# Shaping a nanobody against a (p)ppGpp synthetase/hydrolase

The surface this nanobody covers is a largely helical patch in which leucines and alanines lie alongside polar and charged side chains. It belongs to the bifunctional (p)ppGpp synthetase/guanosine-3',5'-bis(diphosphate) 3'-pyrophosphohydrolase, and the sequence used here may represent just one domain. All structures and binding outcomes below are computed from modelled interfaces, not measured.

Target sequence: MSTLERAIVVATRAHEGQYDKGGAAYILHPLRVMMQVSTPEQRIVAVLHDVIEDTPLTLSDLAREGFTLKILAALLALSRRDGESYEDFVVRLGCDPLARTVKMADLADNSDLSRIACPGPADLARLARYRQASAYLQALA

Starting nanobody: QVQLVESGGGLVQAGGSLRLSCAASGFTFSDAILYWYRQAPGKEREWVAAIYIGTGSTEYADSVKGRFTISRDNAKNTVYLQMNSLKPEDTAVYYCYVVTYGRYWGQGTQVTVSA

Here is the predicted structure of the unmutated complex.
Amino acid sequence: MSTLERAIVVATRAHEGQYDKGGAAYILHPLRVMMQVSTPEQRIVAVLHDVIEDTPLTLSDLAREGFTLKILAALLALSRRDGESYEDFVVRLGCDPLARTVKMADLADNSDLSRIACPGPADLARLARYRQASAYLQALA
Amino acid sequence: QVQLVESGGGLVQAGGSLRLSCAASGFTFSDAILYWYRQAPGKEREWVAAIYIGTGSTEYADSVKGRFTISRDNAKNTVYLQMNSLKPEDTAVYYCYVVTYGRYWGQGTQVTVSA
């Protein structure tokens, strides 16, 4: 029941009408992240990784779709809490091997300078944080 | 502070039943996934059952399927493991393990199944 195809359908419907800063459909980001990872479980987590944070769907909604508890645990790890520092978030998600693998692909996609036309100080600070997070997670692997 | 208090262990004869409890506090119970693990002497810790608290969705290890039932009582912030048709190979320390925004182990409760 829980398949990669179903995950793509769920993510596409949930992100419908959302756009990135450059005006592209937001769903393209989770799809690129999905293509950067290799196992079916990794790809399901990758394509769904922003659904809880950026859409009205809940972890309970995803459970009702029939995704496994391992997938749900990874998605929970990838969801930043209110009031959680970015550093604490990265340390926490790093404890889940599935979440860690997907987050490294997510960070790689978010760090692609070719999609940032004129980076300002906020963009450069964000990129520095992403590089620090990626280095931390890579050292755990 | 997350606290996990297991109870309900003890000595039981083969074919008997026990119900384990894991009373939980210090986190949003509905956002948690709770696992039961067990560890027999000289063996590695093994997964037994899991429940997503939010929907009650459950998964079981093949060795216990049909004999054990995991359930929840959201009013008491408690998860149960009903263990029926117990066998001597079910003898172990049983641990509750909670995945929420963090990962937490209980102290364990001994289950001993006599022949």
């Amino acid at each position: 029941m829980s398949t990669l195809e179903r995950a793509i359908v769920v993510a596409t419907r949930a992100h419908e009408g959302q756009y990135d800063k450059g005006g592209a459909a937001y769903i393209l980001h989770p799809l690129r992240v999905m293509m950067q990872v290799s196992t079916p479980e990794q790809r399901i987590v990758a394509v769904l990784h922003d659904v809880i944070e950026d859409t009205p769907l809940t972890l309970s909604d995803l459970a009702r779709e029939g995704f496994t508890l391992k997938i749900l645990a990874a998605l929970l790890a990838l969801s930043r809490r209110d009031g959680e520092s970015y550093e604490d978030f990265v340390v926490r998600l790093g404890c889940d091997p599935l979440a860690r693998t997907v987050k490294m692909a997510d960070l790689a996609d978010n760090s692609d300078l070719s999609r940032i036309a004129c980076p300002g100080p906020a963009d450069l600070a964000r990129l520095a944080r992403y590089r620090q997070a990626s280095a931390y997670l890579q050292a755990l692997a | 502070q997350v606290q996990l208090v297991e109870s309900g262990g003890g000595l039981v004869q083969a074919g008997g039943s026990l119900r384990l409890s894991c009373a939980a506090s210090g986190f949003t119970f509905s956002d948690a996934i709770l696992y039961w693990y067990r560890q027999a002497p000289g063996k590695e810790r093994e997964w037994v059952a899991a429940i997503y608290i939010g929907t009650g969705s459950t998964e079981y290890a093949d060795s216990v399927k049909g004999r054990f039932t995991i359930s929840r009582d959201n009013a008491k912030n408690t998860v149960y493991l009903q263990m029926n048709s117990l066998k001597p190979e079910d003898t172990a320390v049983y641990y509750c393990y909670v995945v929420t925004y963090g990962r937490y182990w209980g102290q364990g409760t001994q289950v001993t199944v006599s022949a």

Residues are numbered sequentially along each chain, not by an antibody scheme. Each candidate is built from and compared with the parent sequence, meaning the best design so far.

## 1. I51V

By the model's reckoning, the I51V variant is a far weaker binder than the parent sequence, and it is set aside. I51, in CDR2, only grazes target L69, yet removing one methyl group leaves the complex without a reliable placement. So small a contact does not explain the loss; isoleucine may instead support the loop's shape.

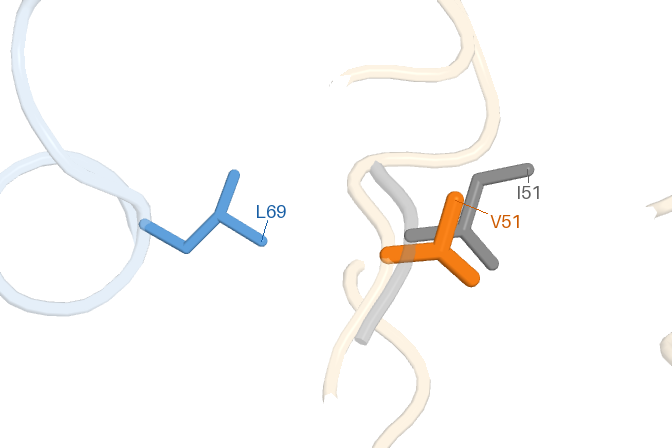
I51V beside target L69, with the old side chain gray, the new one orange and target residues blue. Throughout, dashed lines are the polar contacts of just the one model drawn; a bond that most other predictions lack is treated as absent in the text.

## 2. E59S+G102R

Here E59S+G102R is examined. Predicted binding is greatly diminished, and both changes are dropped. Binder E59, in CDR2, rests against target L69 and hydrogen-bonds to its backbone, while G102 in CDR3 just brushes target R92. The candidate cannot be positioned with confidence. Serine may be too short for the hydrogen bond, or the new arginine may repel R92; the pair does not separate these possibilities.

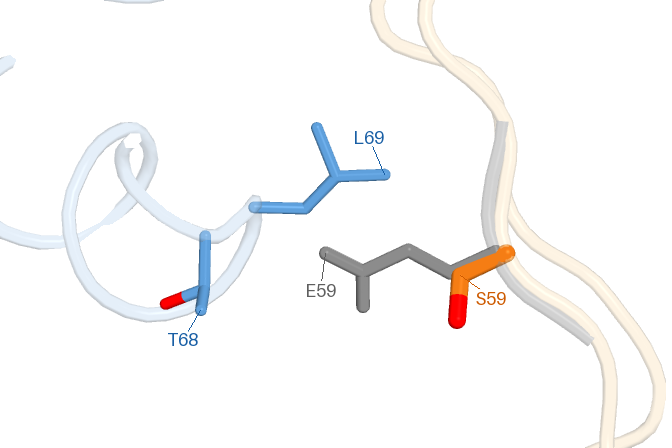
E59S near target T68 and L69, with the variant laid onto the earlier design's pose.

## 3. Y52M

Applied to this binder, Y52M is predicted to be highly detrimental, so tyrosine stays. Y52, in CDR2, lies against target L59, S60, A63 and L72 and hydrogen-bonds to S60. With methionine, no dependable binding arrangement emerges. Methionine is hydrophobic but lacks the flat ring and hydroxyl, suggesting that hydrophobicity alone is insufficient here.

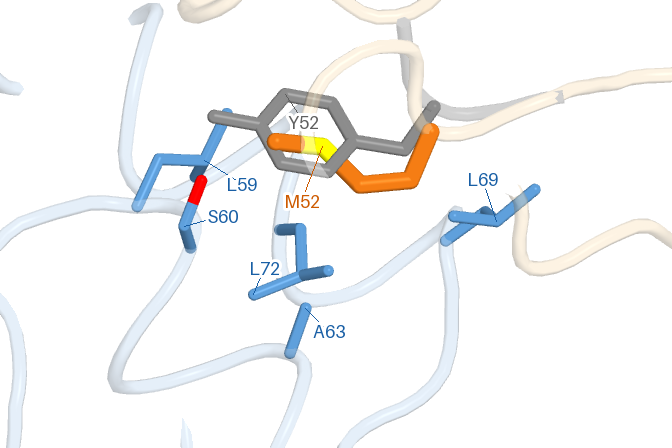
Y52M among target L59, S60, A63, L69 and L72.

## 4. D31E

As for D31E, the binder ends up binding better in the prediction, and the change enters the parent sequence. D31, in CDR1, lightly touches target L76, whereas E31 brushes both L59 and L76. An extra methylene extends the reach without altering the charge, which may help, although these faint contacts are a thin explanation.

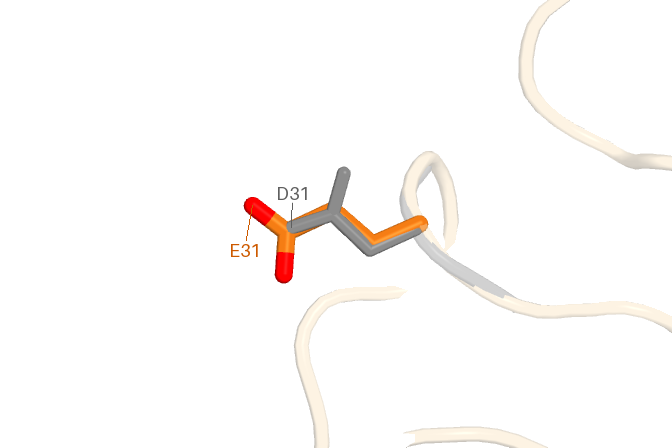
D31E, with no target residue close enough to be drawn.

## 5. Y52N

Of the two, the parent sequence and the Y52N variant, the better predicted binder is the parent, by a wide margin. In the parent, Y52 keeps its contacts and hydrogen-bonds to both the side chain and backbone of target S60. The asparagine candidate has no trustworthy placement and is discarded. Its amide can form hydrogen bonds but probably cannot replace the ring's reach and nonpolar surface.

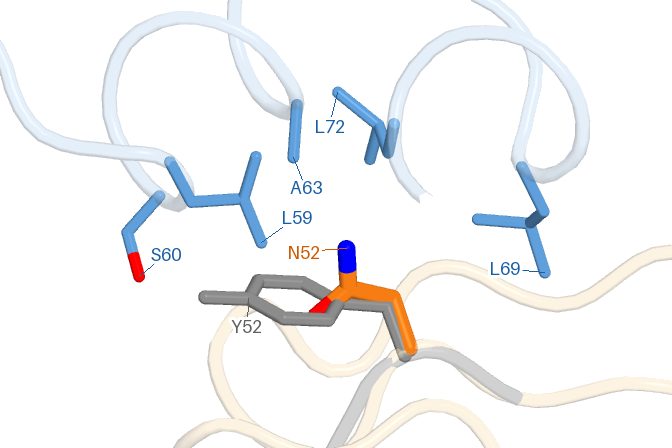
Y52N near target L59, S60, A63 and L72, with the variant laid onto the earlier design's pose.

## 6. S57K

In terms of predicted binding, S57K is neither a gain nor a loss, and the parent sequence stands. S57, in CDR2, skims target A63 and L69. Lysine settles against L69, as its long hydrocarbon stem allows, but the closer contact brings no clear benefit in this candidate.

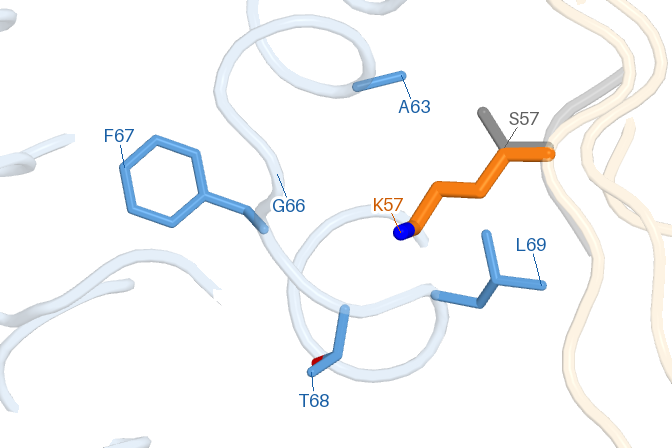
S57K near target A63, T68 and L69.

## 7. V99Y

The model rates the V99Y variant a much weaker binder than the parent sequence, so it is not kept. V99, in CDR3, sits against target A73. With tyrosine, the binder's position becomes uncertain, leaving no new contacts to interpret. This particular parent may accommodate the larger ring poorly.

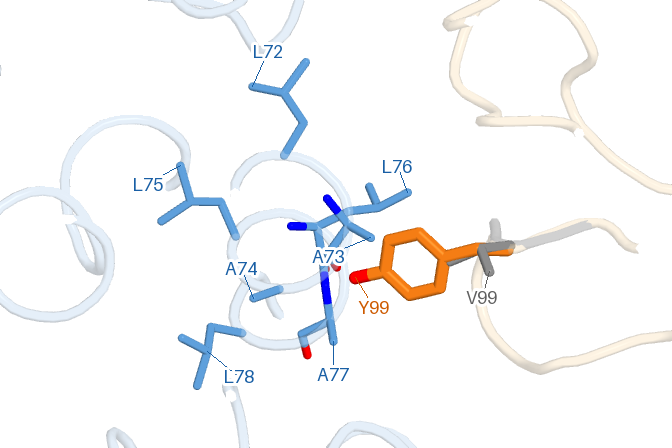
V99Y near target A73, L76 and A77, with the variant laid onto the earlier design's pose.

## 8. F29D+T55V

The next candidate carries F29D+T55V. Computed binding is enhanced, and both changes are carried forward. Position 29, in CDR1, has no persistent target contact as either phenylalanine or aspartate. In CDR2, V55 leans on target S60 and R64 as T55 does, with a methyl replacing the hydroxyl. Meanwhile, binder E31 closes on target L59 and hydrogen-bonds to its backbone. A subtle repositioning may underlie the gain, but neither change can be credited alone.

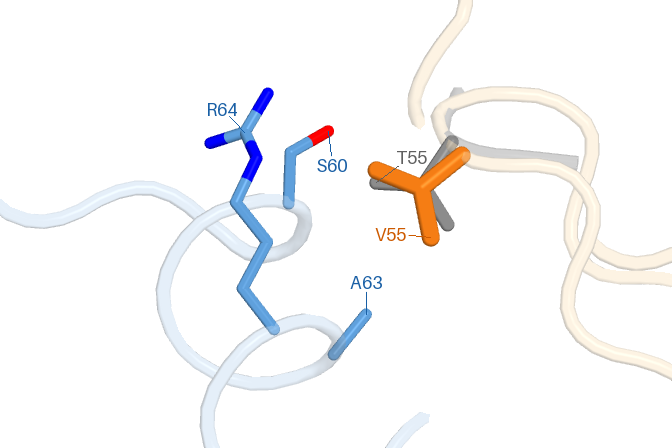
T55V beside target S60, A63 and R64.

## 9. S57K+V99Y

Applied to this parent, S57K+V99Y is predicted to be beneficial, and the pair is retained. Where S57 skims target A63 and L69, K57 lies along T68 and L69. V99 now only grazes target L76, whereas Y99 covers A73 and L76 and hydrogen-bonds to D96 and the A73 backbone. Binder R103 gives up its salt bridge with target D96 and gains a hydrogen bond to the R92 backbone.

Tyrosine plausibly suits this meeting of nonpolar and polar surfaces. Yet neither change improves predicted binding alone in the earlier parent. The difference could arise from their pairing, from the intervening F29D+T55V, or from both.

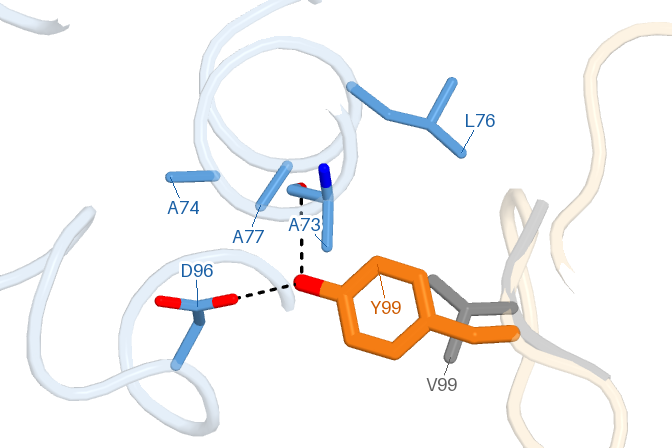
V99Y among target A73, L76, A77 and D96.

## 10. G54P

With G54P, the binder is expected to bind better, and this candidate becomes the parent sequence. Position 54, in CDR2, makes only glancing contact with target S60 before and after. The new contacts lie elsewhere: binder E31 meets target L76, Y52 meets L72, and K57 meets A63. Proline restricts the backbone, so it may hold the loop in a shape that seats these side chains well.

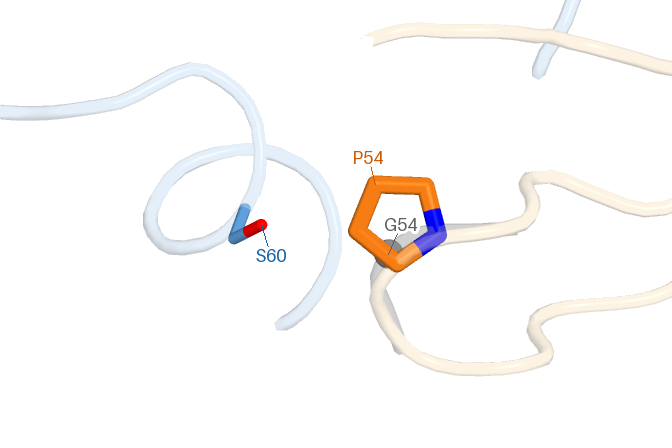
G54P beside target S60.

## 11. Y99G

Between the parent sequence and the Y99G variant, the model strongly prefers the parent, which is kept. Glycine has no lasting target contact, forfeiting tyrosine's hold on A73, L76 and D96. Binder E31 also loses target L59 and L76, and Y101 loses L76. New contacts from binder T100 to target L76 and from R103 to C95 apparently cannot compensate. In this parent, Y99 seems to support its neighbors as well as bind directly.

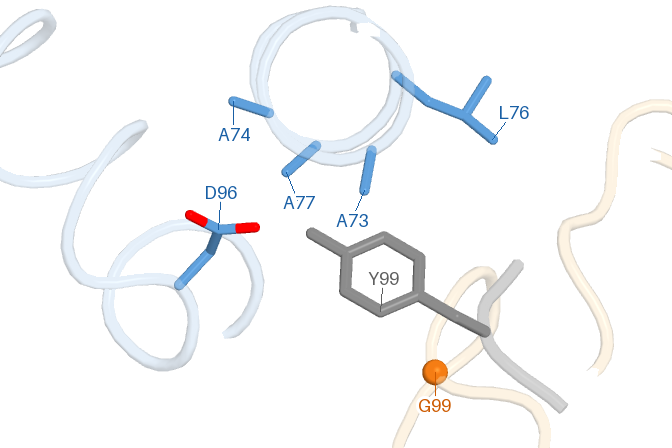
Y99G near target A73, L76, A77 and D96.

## 12. Y52N

For predicted binding, Y52N in the current parent is a large step backward and is rejected. N52 merely brushes target L59, A63 and L69, without tyrosine's hydrogen bonds to S60. Binder E31 gains a hydrogen bond to the S60 backbone, and V55 meets target A63 and R64. However, E31 and Y99 both lose target L76, and K57 loses A63. The ring appears to anchor the wider interface.

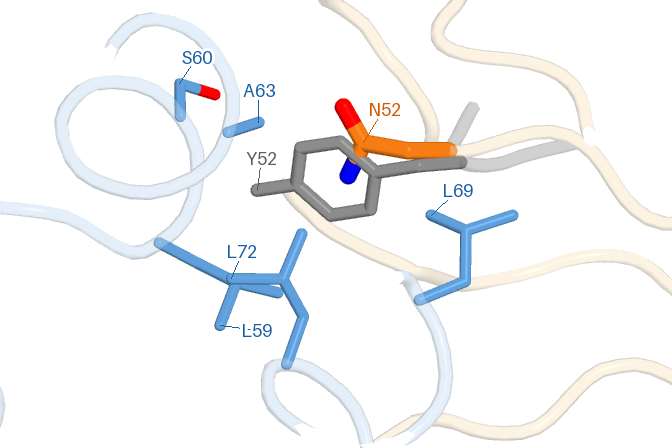
Y52N among target L59, S60, A63, L69 and L72.

## 13. Y101S

By the model's estimate, the Y101S variant binds far more weakly than the parent sequence, so it is set aside. Y101, in CDR3, rests against target L76, R81 and R92, whereas S101 offers only a backbone hydrogen bond to R81. Binder Y99 shifts its hydrogen bonding from the target's A73 backbone toward A77 and R92. Binder E31 loses target L76, and D29 loses the salt bridge it makes with target R81 in this parent. Serine probably leaves too much space unfilled.

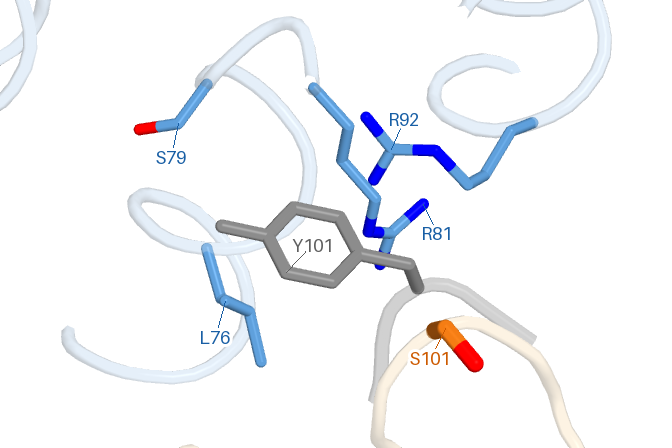
Y101S near target L76, S79, R81 and R92.

## 14. Y101Q

Here Y101Q is tested. Modelled binding is sharply diminished, and tyrosine remains. Glutamine reaches target R81 and makes the same backbone hydrogen bond as serine, but it does not recover L76 or R92. The same shifts and losses follow at binder Y99, E31 and D29. Length alone seems inadequate, perhaps because a broad aromatic face better matches a leucine and two arginines.

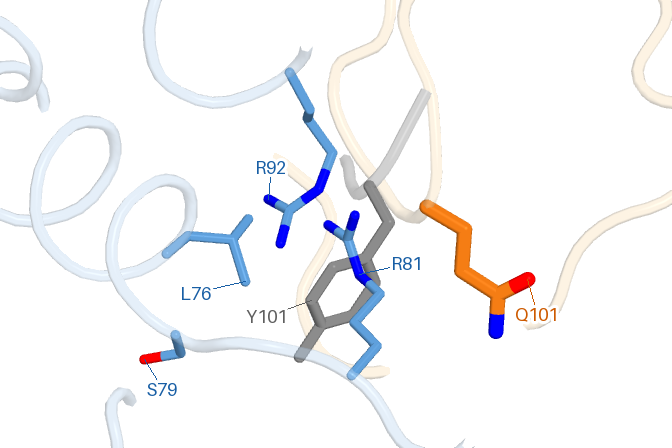
Y101Q near target L76, S79, R81 and R92.

## 15. R103P

In this binder, R103P is predicted to be very damaging, and it is not adopted. R103, in CDR3, hydrogen-bonds to the backbone of target R92 despite their like charges. Proline makes no sustained contact. Binder D29 loses its salt bridge to target R81, E31 loses L59, and Y99 loses its bond to the A73 backbone. Proline cannot donate hydrogen bonds and may also distort the loop.

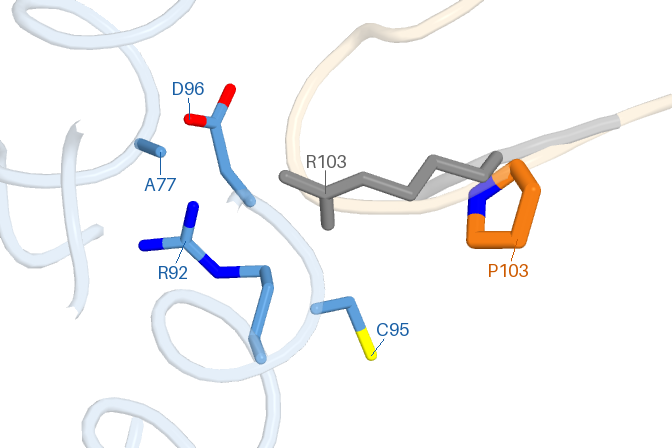
R103P near target A77, R92, C95 and D96.

## 16. E31W+R103H

As for E31W+R103H, the binder ends up with much worse predicted binding, and the parent sequence is retained. W31 touches target L59 and L76 just as glutamate does. H103 only grazes target R92 and C95, lacking arginine's hydrogen bond. Binder Y99 gains a bond to the target's A77 backbone but loses D96, and K57 loses A63. As with proline, removing R103 may unsettle CDR3, although tryptophan's bulk could also contribute.

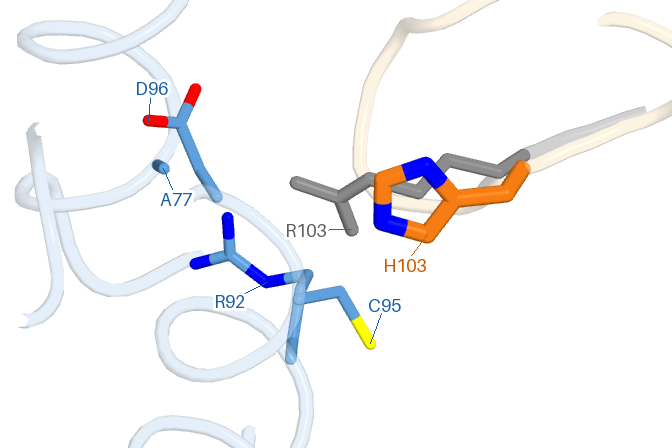
R103H near target A77, R92, C95 and D96.

## What this target wants from a binder

The best design carries F29D+D31E+G54P+T55V+S57K+V99Y. It has a confidently modelled interface and is predicted to bind far better than the starting nanobody.

Final sequence: QVQLVESGGGLVQAGGSLRLSCAASGFTDSEAILYWYRQAPGKEREWVAAIYIPVGKTEYADSVKGRFTISRDNAKNTVYLQMNSLKPEDTAVYYCYVYTYGRYWGQGTQVTVSA

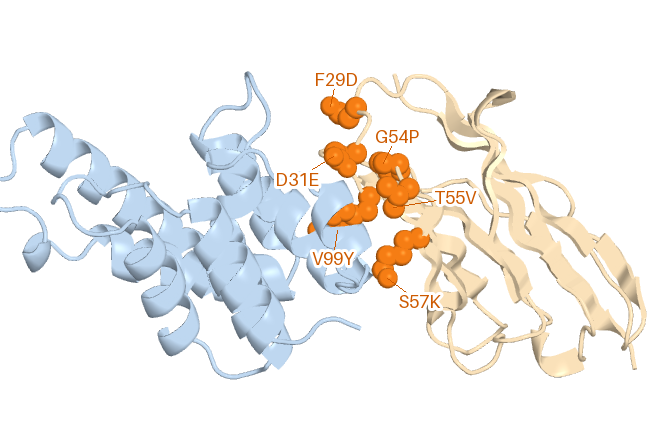
The whole final complex, with the target pale blue, the binder pale orange and side chains that differ from the start as orange spheres.

The predictions favor three binder tyrosines at the heart of the interface. Y52 covers target L59, A63 and L72 while hydrogen-bonding to S60. Y99 spans target A73, L76 and D96, and Y101 lies against L76, R81 and R92.

Around them, the favored binder has long side chains whose stems can meet nonpolar surface: E31 at target L59 and L76, K57 at A63 and L69, and E59 at T68 and L69, where it also bonds to the backbone. Binder I33 covers target L72 and A73, and V55 touches S60. Binder D29 pairs with target R81, R103 reaches the R92 backbone, and P54 probably steadies CDR2. Of these, D29, V55 and K57 enter only as members of pairs, so their individual value is uncertain.

The predictions argue against exchanging the tyrosines for the smaller or nonaromatic residues tried, shortening I51, placing proline at 103, or introducing E59S+G102R or E31W+R103H. They also favor judging each change in its context, since tyrosine at binder position 99 accompanies a large predicted loss in one setting and a gain in another.